A minibinder and its variants against a Haladaptatus output domain

The target was the halobacterial output domain-containing protein from Haladaptatus, possibly a single domain of it: MKESTSSMPVEPANTQSRDSYERGIGSDESVCEAVVSAVMAAENADMDDLDPLYFVVDGDALERITSSDAVSSVAFDYLGYRVEVTGDSRVVLTPET

The starting design was a helical minibinder of 73 residues: SRERRRLKETAIRVSRSIVAKARALGLYDIAEKYYNLYKEVRENEELTVEDLLEIIKDQQRMKFKLMYLARQQ

Co-folded model of the target and the binder:
Amino acid sequence: MKESTSSMPVEPANTQSRDSYERGIGSDESVCEAVVSAVMAAENADMDDLDPLYFVVDGDALERITSSDAVSSVAFDYLGYRVEVTGDSRVVLTPET
Amino acid sequence: SRERRRLKETAIRVSRSIVAKARALGLYDIAEKYYNLYKEVRENEELTVEDLLEIIKDQQRMKFKLMYLARQQ
Repeated sequence: MKESTSSMPVEPANTQSRDSYERGIGSDESVCEAVVSAVMAAENADMDDLDPLYFVVDGDALERITSSDAVSSVAFDYLGYRVEVTGDSRVVLTPET
Repeated sequence: SRERRRLKETAIRVSRSIVAKARALGLYDIAEKYYNLYKEVRENEELTVEDLLEIIKDQQRMKFKLMYLARQQ
């Protein structure tokens, strides 16, 4: 059962399951910030509670490759999610089973 | 260990990135602090995996702060 369907998207506070999550990347926000913020929201966690993104990717390299017009998307695994950064400036998290 | 070596190399690389970014923003106190951290990580063979993890968490937070400050300029 969903907790709410009648207004702005509501993220479930469910410790037993994880849902897909999607957000846009702000114009005043880096890709790395958006990825970490997305996982923080999906896990209902503070940044200090998460293993750093820098364990799994070179953050500077991620910023560079996602800024290229030739790249349609970049995907990698982080903290139990498949992370996709799309060419239309969105971060998509899909839980790994 | 290989894990400790990998984290050490990450902390060194990110420290240098922070120094370069901080210098570009004229934030010389921050640049000096992270240059000293770079030297500490290189020279202190007693840093554990847990110590390096905490360093990298602080570095990530500082990277995001510098990105924010750069956008205000």

The structures and outcomes described here were computed with a structural model, and they remain plausible predictions that no measurement has verified.

The site combined nonpolar side chains with many acidic ones. The binder's third helix laid L53, I56, K57, Q60 and K63 along the target stretch containing P52, Y54 and F55, and set F64 against target C32, E33, V36 and M47. Farther along, binder M67 met target S30, and binder R71 reached target D28 and E33. From the first helix, binder L7 rested on target F55, binder R13 formed a salt bridge with target D58, and binder S17 made a hydrogen bond to target D60.

1. Relative to the starting design, M67E strengthened the predicted association with the target. Both methionine and glutamate lay against target S30 from the third helix, so the contacts alone did not explain the gain. A carboxylate may suit a serine hydroxyl better than a nonpolar thioether does. The variant became the running best.

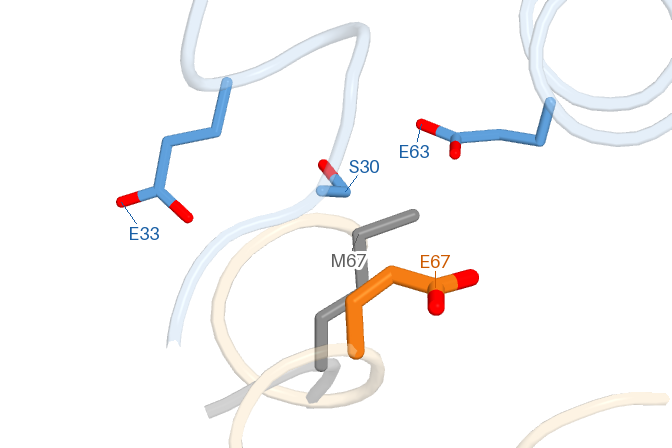
M67E beside target S30, E33 and E63, with the old side chain in gray, the new one in orange and the target's residues in blue. Here and below, any dashes link polar atoms that lie close in one sampled model; a bond that most other predictions lack is treated as absent in the text.

2. Once K57L was introduced, the design became a far weaker binder in the prediction. The lysine, on the third helix, had made a hydrogen bond to the backbone of target D48 and leaned on target P52, whereas the variant could not be placed reliably on the target. A leucine side chain cannot make that bond, which may have mattered in this particular background. K57 was retained.

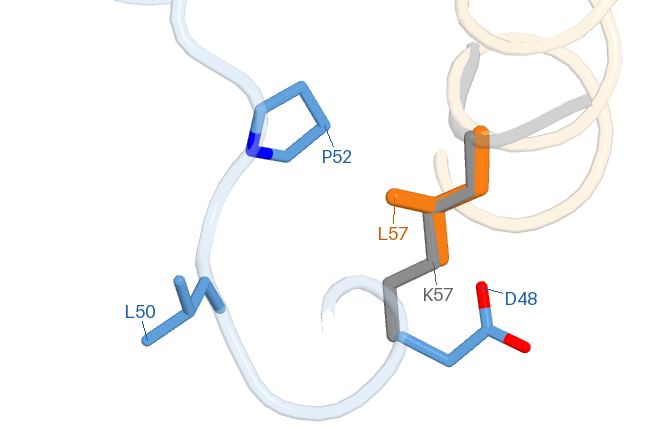
K57L laid onto the earlier design's pose, with target D48, L50 and P52.

3. As a variant of the running best, I56V was predicted to be a stronger binder. This third-helix position touched target P52 before and after the mutation. Valine keeps the branched, nonpolar character of isoleucine with one carbon fewer, and perhaps let the helix settle more comfortably against the proline ring. The mutation was carried forward.

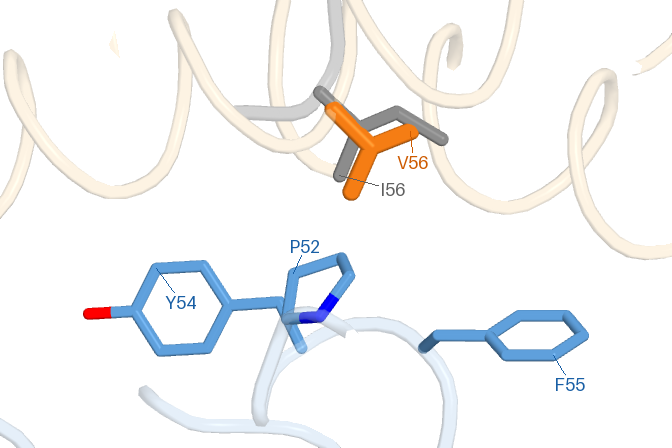
I56V with target P52, Y54 and F55.

4. The Y38G variant showed better computed binding. Position 38 lay on the binder's second helix, where neither tyrosine nor glycine made lasting contact with the target. The interface therefore offered no explanation, and because glycine usually destabilizes helices, the result is hard to generalize. Y38G joined M67E and I56V in the running best.

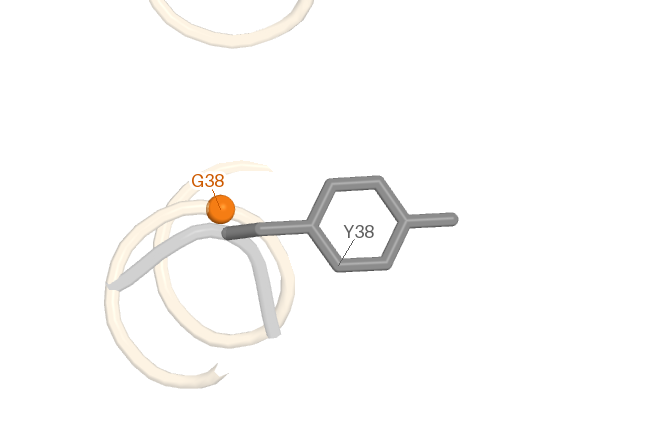
Y38G, with no target residue near enough to be drawn.

5. Relative to the running best, L53Y weakened the modelled association. On the binder's third helix, the leucine had rested on target P52. Tyrosine kept that contact, reached target D51 and F55, and formed a hydrogen bond with D51. Elsewhere, binder K57 came to lie against target D48, while binder R6 lost touch with target F55. The larger ring may have displaced its neighbors at a cost that the added contacts did not repay, and the mutation was dropped.

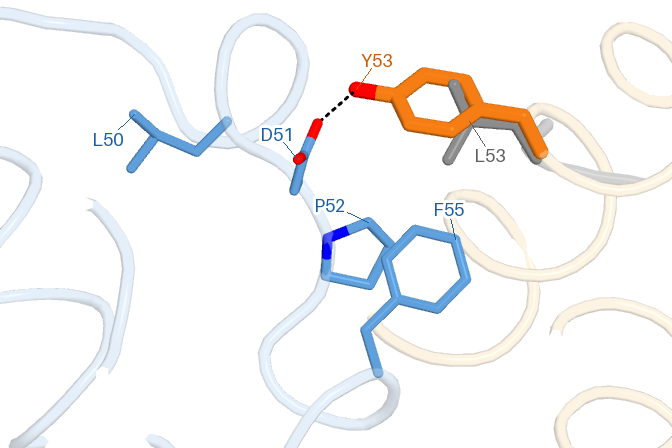
L53Y with target L50, D51, P52 and F55.

6. With T10V in place, the design was predicted to bind neither more tightly nor more weakly. Threonine, on the first helix, had touched target Y54, and valine touched both Y54 and F55. The two side chains are nearly the same size and shape, which suggests that the hydroxyl mattered little here. The running best kept T10.

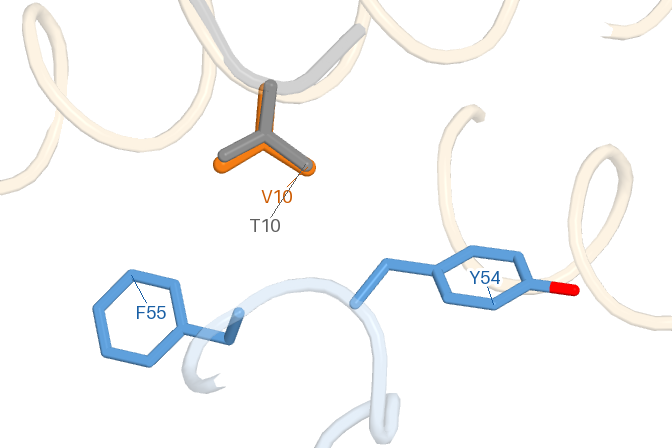
T10V with target Y54 and F55.

7. As a variant of the running best, F64L was a far weaker binder in the model. The phenylalanine had extended from the third helix to target C32, E33, V36, M47 and Y54, and leucine no longer reached V36 or Y54. Binder T10 also lost its contact with target Y54, and binder R13 lost its hydrogen bond to that residue's backbone. In this background, the smaller side chain appeared to loosen the hold of the first helix as well. F64 stayed.

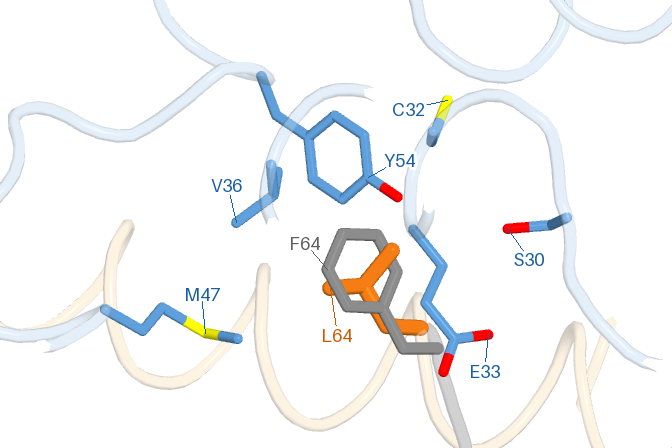
F64L with target S30, C32, E33, V36, M47 and Y54.

8. The T10Y variant showed much poorer predicted binding. Threonine had sat against target Y54, but with tyrosine no dependable bound arrangement emerged. Since the similarly sized valine had been tolerated, the likely difficulty was fitting a large ring between the first helix and the target's aromatic side chains. The mutation was not kept.

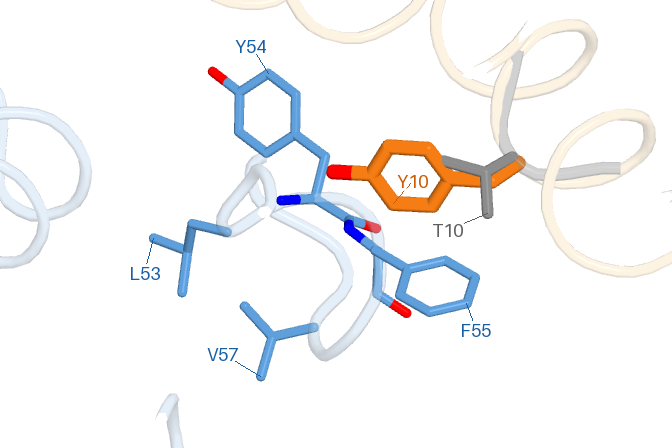
T10Y laid onto the earlier design's pose, with target L53, Y54, F55 and V57.

9. Relative to the running best, Q59F greatly weakened the computed association. The glutamine, on the third helix, had only grazed target Y54, and the position of the variant on the target was uncertain. The loss of so marginal a contact did not account for so large an effect. Q59 was retained.

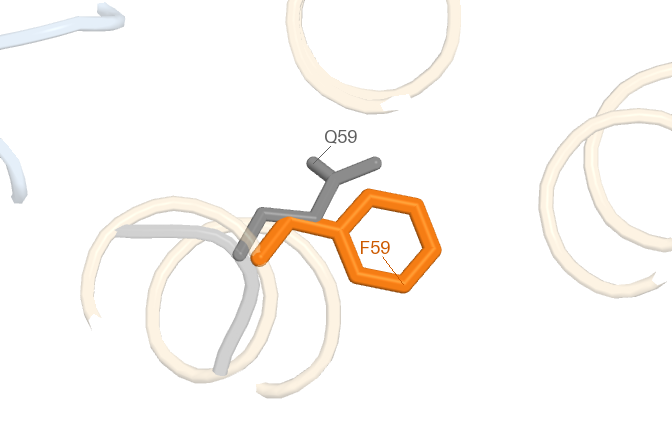
Q59F laid onto the earlier design's pose, with no target residue near enough to be drawn.

10. Once L7F was introduced, the design was expected to bind far more weakly. Leucine had met target F55 from the first helix, whereas the variant found no well-defined way of docking. Two phenyl rings can pair favorably, but only in suitable orientations, and a broad, rigid ring may have been unable to adopt one here. The running best was unchanged.

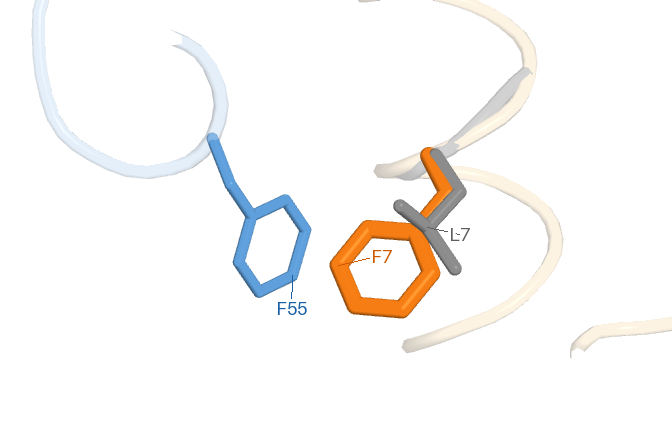
L7F laid onto the earlier design's pose, with target F55.

11. As a variant of the running best, Q72K was predicted to be about equally effective. Near the end of the third helix, both glutamine and lysine merely brushed target D28. A positive charge might complement that aspartate, but such a fleeting encounter probably contributed little. The mutation was not carried forward.

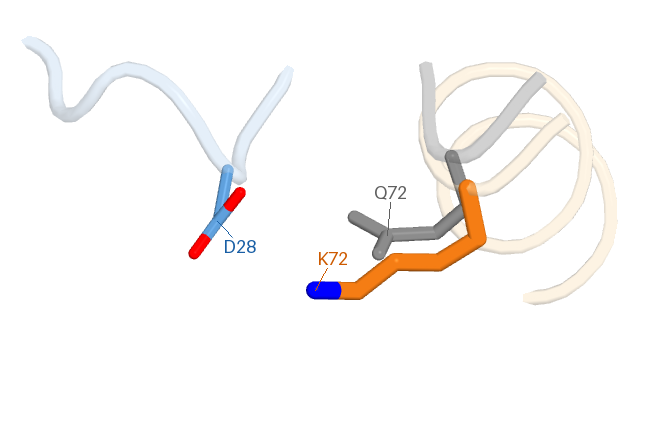
Q72K with target D28.

12. The L7R variant showed better binding in the model. Arginine lay against target F55, as leucine had. Around it, binder T10 and L53 gained contact with target F55 and binder V56 with target Y54, although binder R6 lost its contact with F55. Unlike phenylalanine, arginine has a long, flexible chain that can adapt to a neighboring ring, and this may have allowed both helices to close around the target's aromatic pair. The variant became the running best.

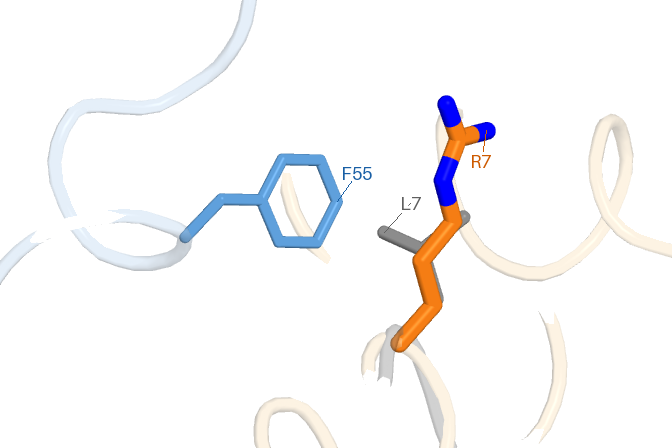
L7R with target F55.

13. Relative to the running best, E67Q sharply weakened the predicted association. By this stage the glutamate both touched target S30 and formed a hydrogen bond with it, despite lying near the like charges of target D60 and E63. The glutamine variant had no reliable placement. Neutralizing the side chain should have eased that repulsion, so simple charge matching did not explain the result, although a carboxylate may have been the better acceptor for the serine hydroxyl. E67 was kept.

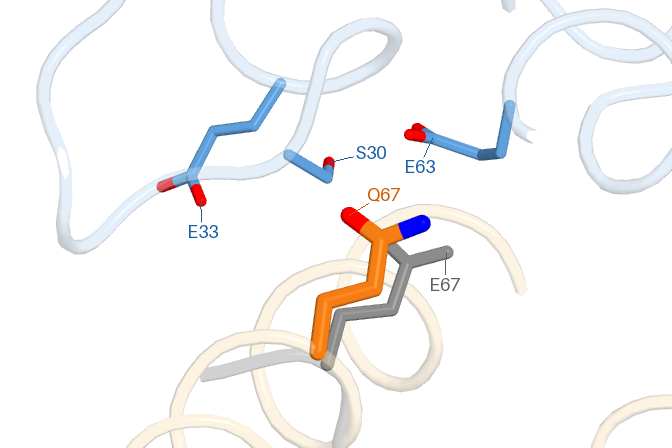
E67Q laid onto the earlier design's pose, with target S30, E33 and E63.

14. Once F64S was introduced, the design became a much weaker binder by prediction. Phenylalanine had covered target C32, E33, V36 and M47, and with serine the model could not settle on a complex. A small, polar side chain presumably left this largely nonpolar patch without a partner. The mutation was discarded.

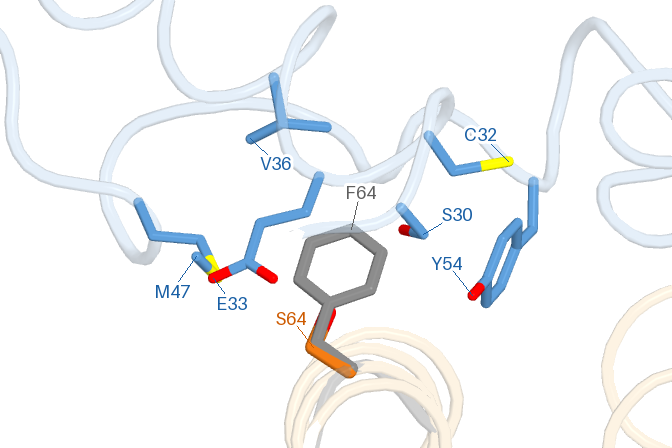
F64S laid onto the earlier design's pose, with target S30, C32, E33, V36, M47 and Y54.

15. As a variant of the current running best, K57L was computed to bind about equally well. Leucine preserved the contact with target P52 and gave up the hydrogen bond to the backbone of target D48. The same mutation had been very costly in step 2, before L7R/Y38G/I56V had accumulated. Together, those changes may have made the interface less dependent on that bond. The running best kept K57.

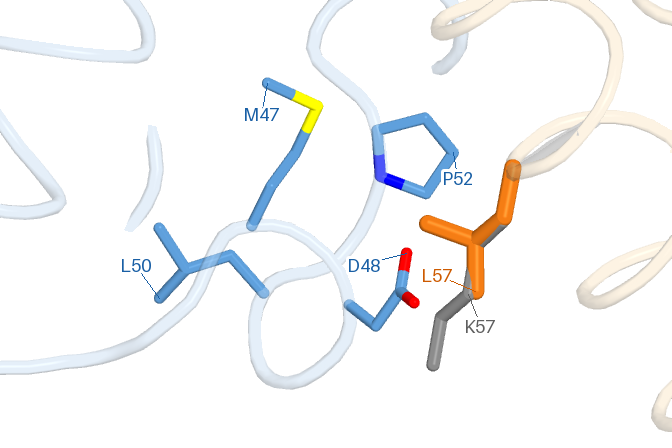
K57L with target M47, D48, L50 and P52.

16. The F64L variant of the current running best showed essentially unchanged predicted binding. Leucine touched target C32, E33 and M47 and again fell short of V36, but the first-helix losses of step 7 did not recur. The two backgrounds differed only by L7R, which suggests that firmer packing around target Y54 and F55 made the smaller side chain tolerable. F64 was retained.

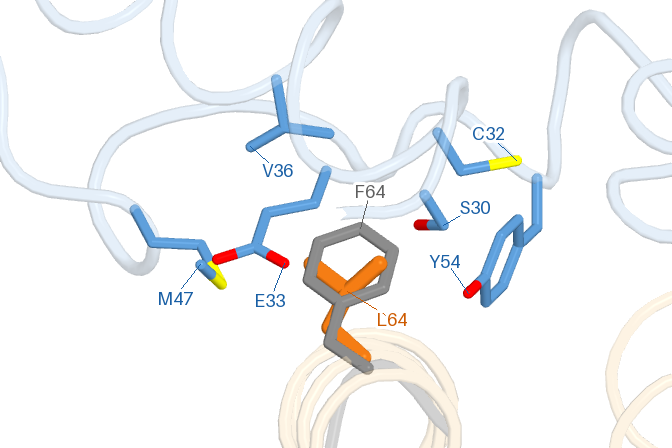
F64L with target S30, C32, E33, V36, M47 and Y54.

17. Relative to the running best, R71Q did not appreciably alter the modelled association. Arginine, late in the third helix, had lain against target loop residues D28 and E29. Glutamine stayed against D28 and made a hydrogen bond to the backbone of E29, so one modest interaction apparently replaced another. The mutation was not adopted.

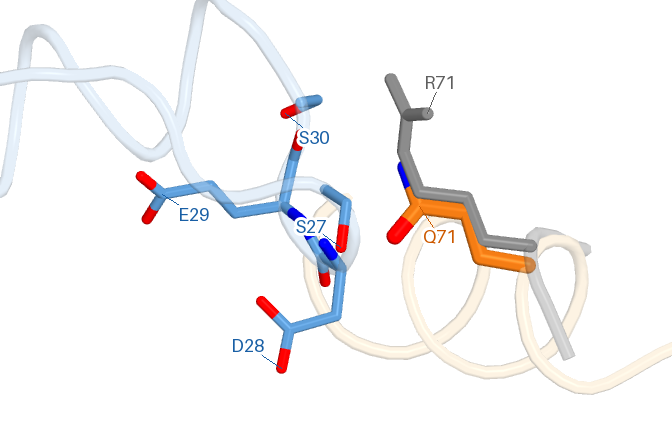
R71Q with target S27, D28, E29 and S30.

The best design overall was the L7R/Y38G/I56V/M67E variant of step 12, which was predicted to bind far better than the starting design and had a confidently modelled interface. Its sequence was: SRERRRRKETAIRVSRSIVAKARALGLYDIAEKYYNLGKEVRENEELTVEDLLEIVKDQQRMKFKLEYLARQQ

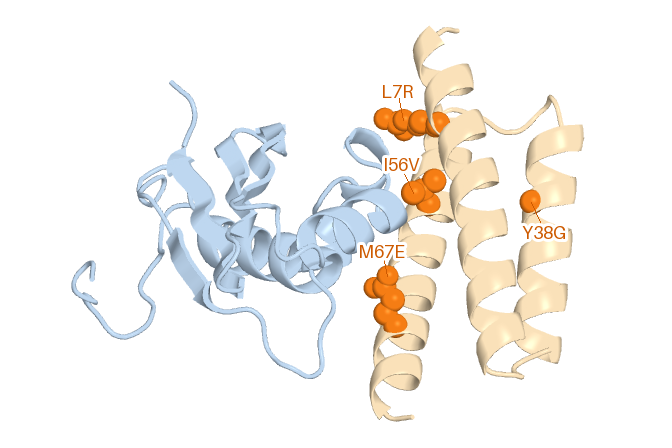
The whole final complex, with the target in pale blue, the binder in pale orange and the side chains that differ from the start as orange spheres.

The predictions favored a binder that enclosed target P52, Y54 and F55 between two helices, using compact or flexible side chains. On the binder, this meant valine at 56, leucine at 53, threonine or valine at 10, and arginine in preference to leucine at 7, with V14 also resting on target Y54. Polar contacts surrounded this center. Binder R13, R61 and K63 formed salt bridges with target D58, D48 and D60, respectively, binder S17 made a hydrogen bond to target D60, and binder R13, K57 and Q60 bonded to the target's backbone.

Farther along the third helix, the predictions favored a large nonpolar side chain at binder position 64, over target C32, V36 and M47, and glutamate at binder position 67, beside target S30. Binder F64 and K57 were the safer choices, because leucine matched either only in the most improved background. Binder positions 71 and 72 tolerated the polar exchanges tried, and glycine at 38 was favored for no evident reason at the interface. The binder substitutions to avoid, by these predictions, were the aromatic ones tried at 7, 10, 53 and 59, serine at 64 and glutamine at 67.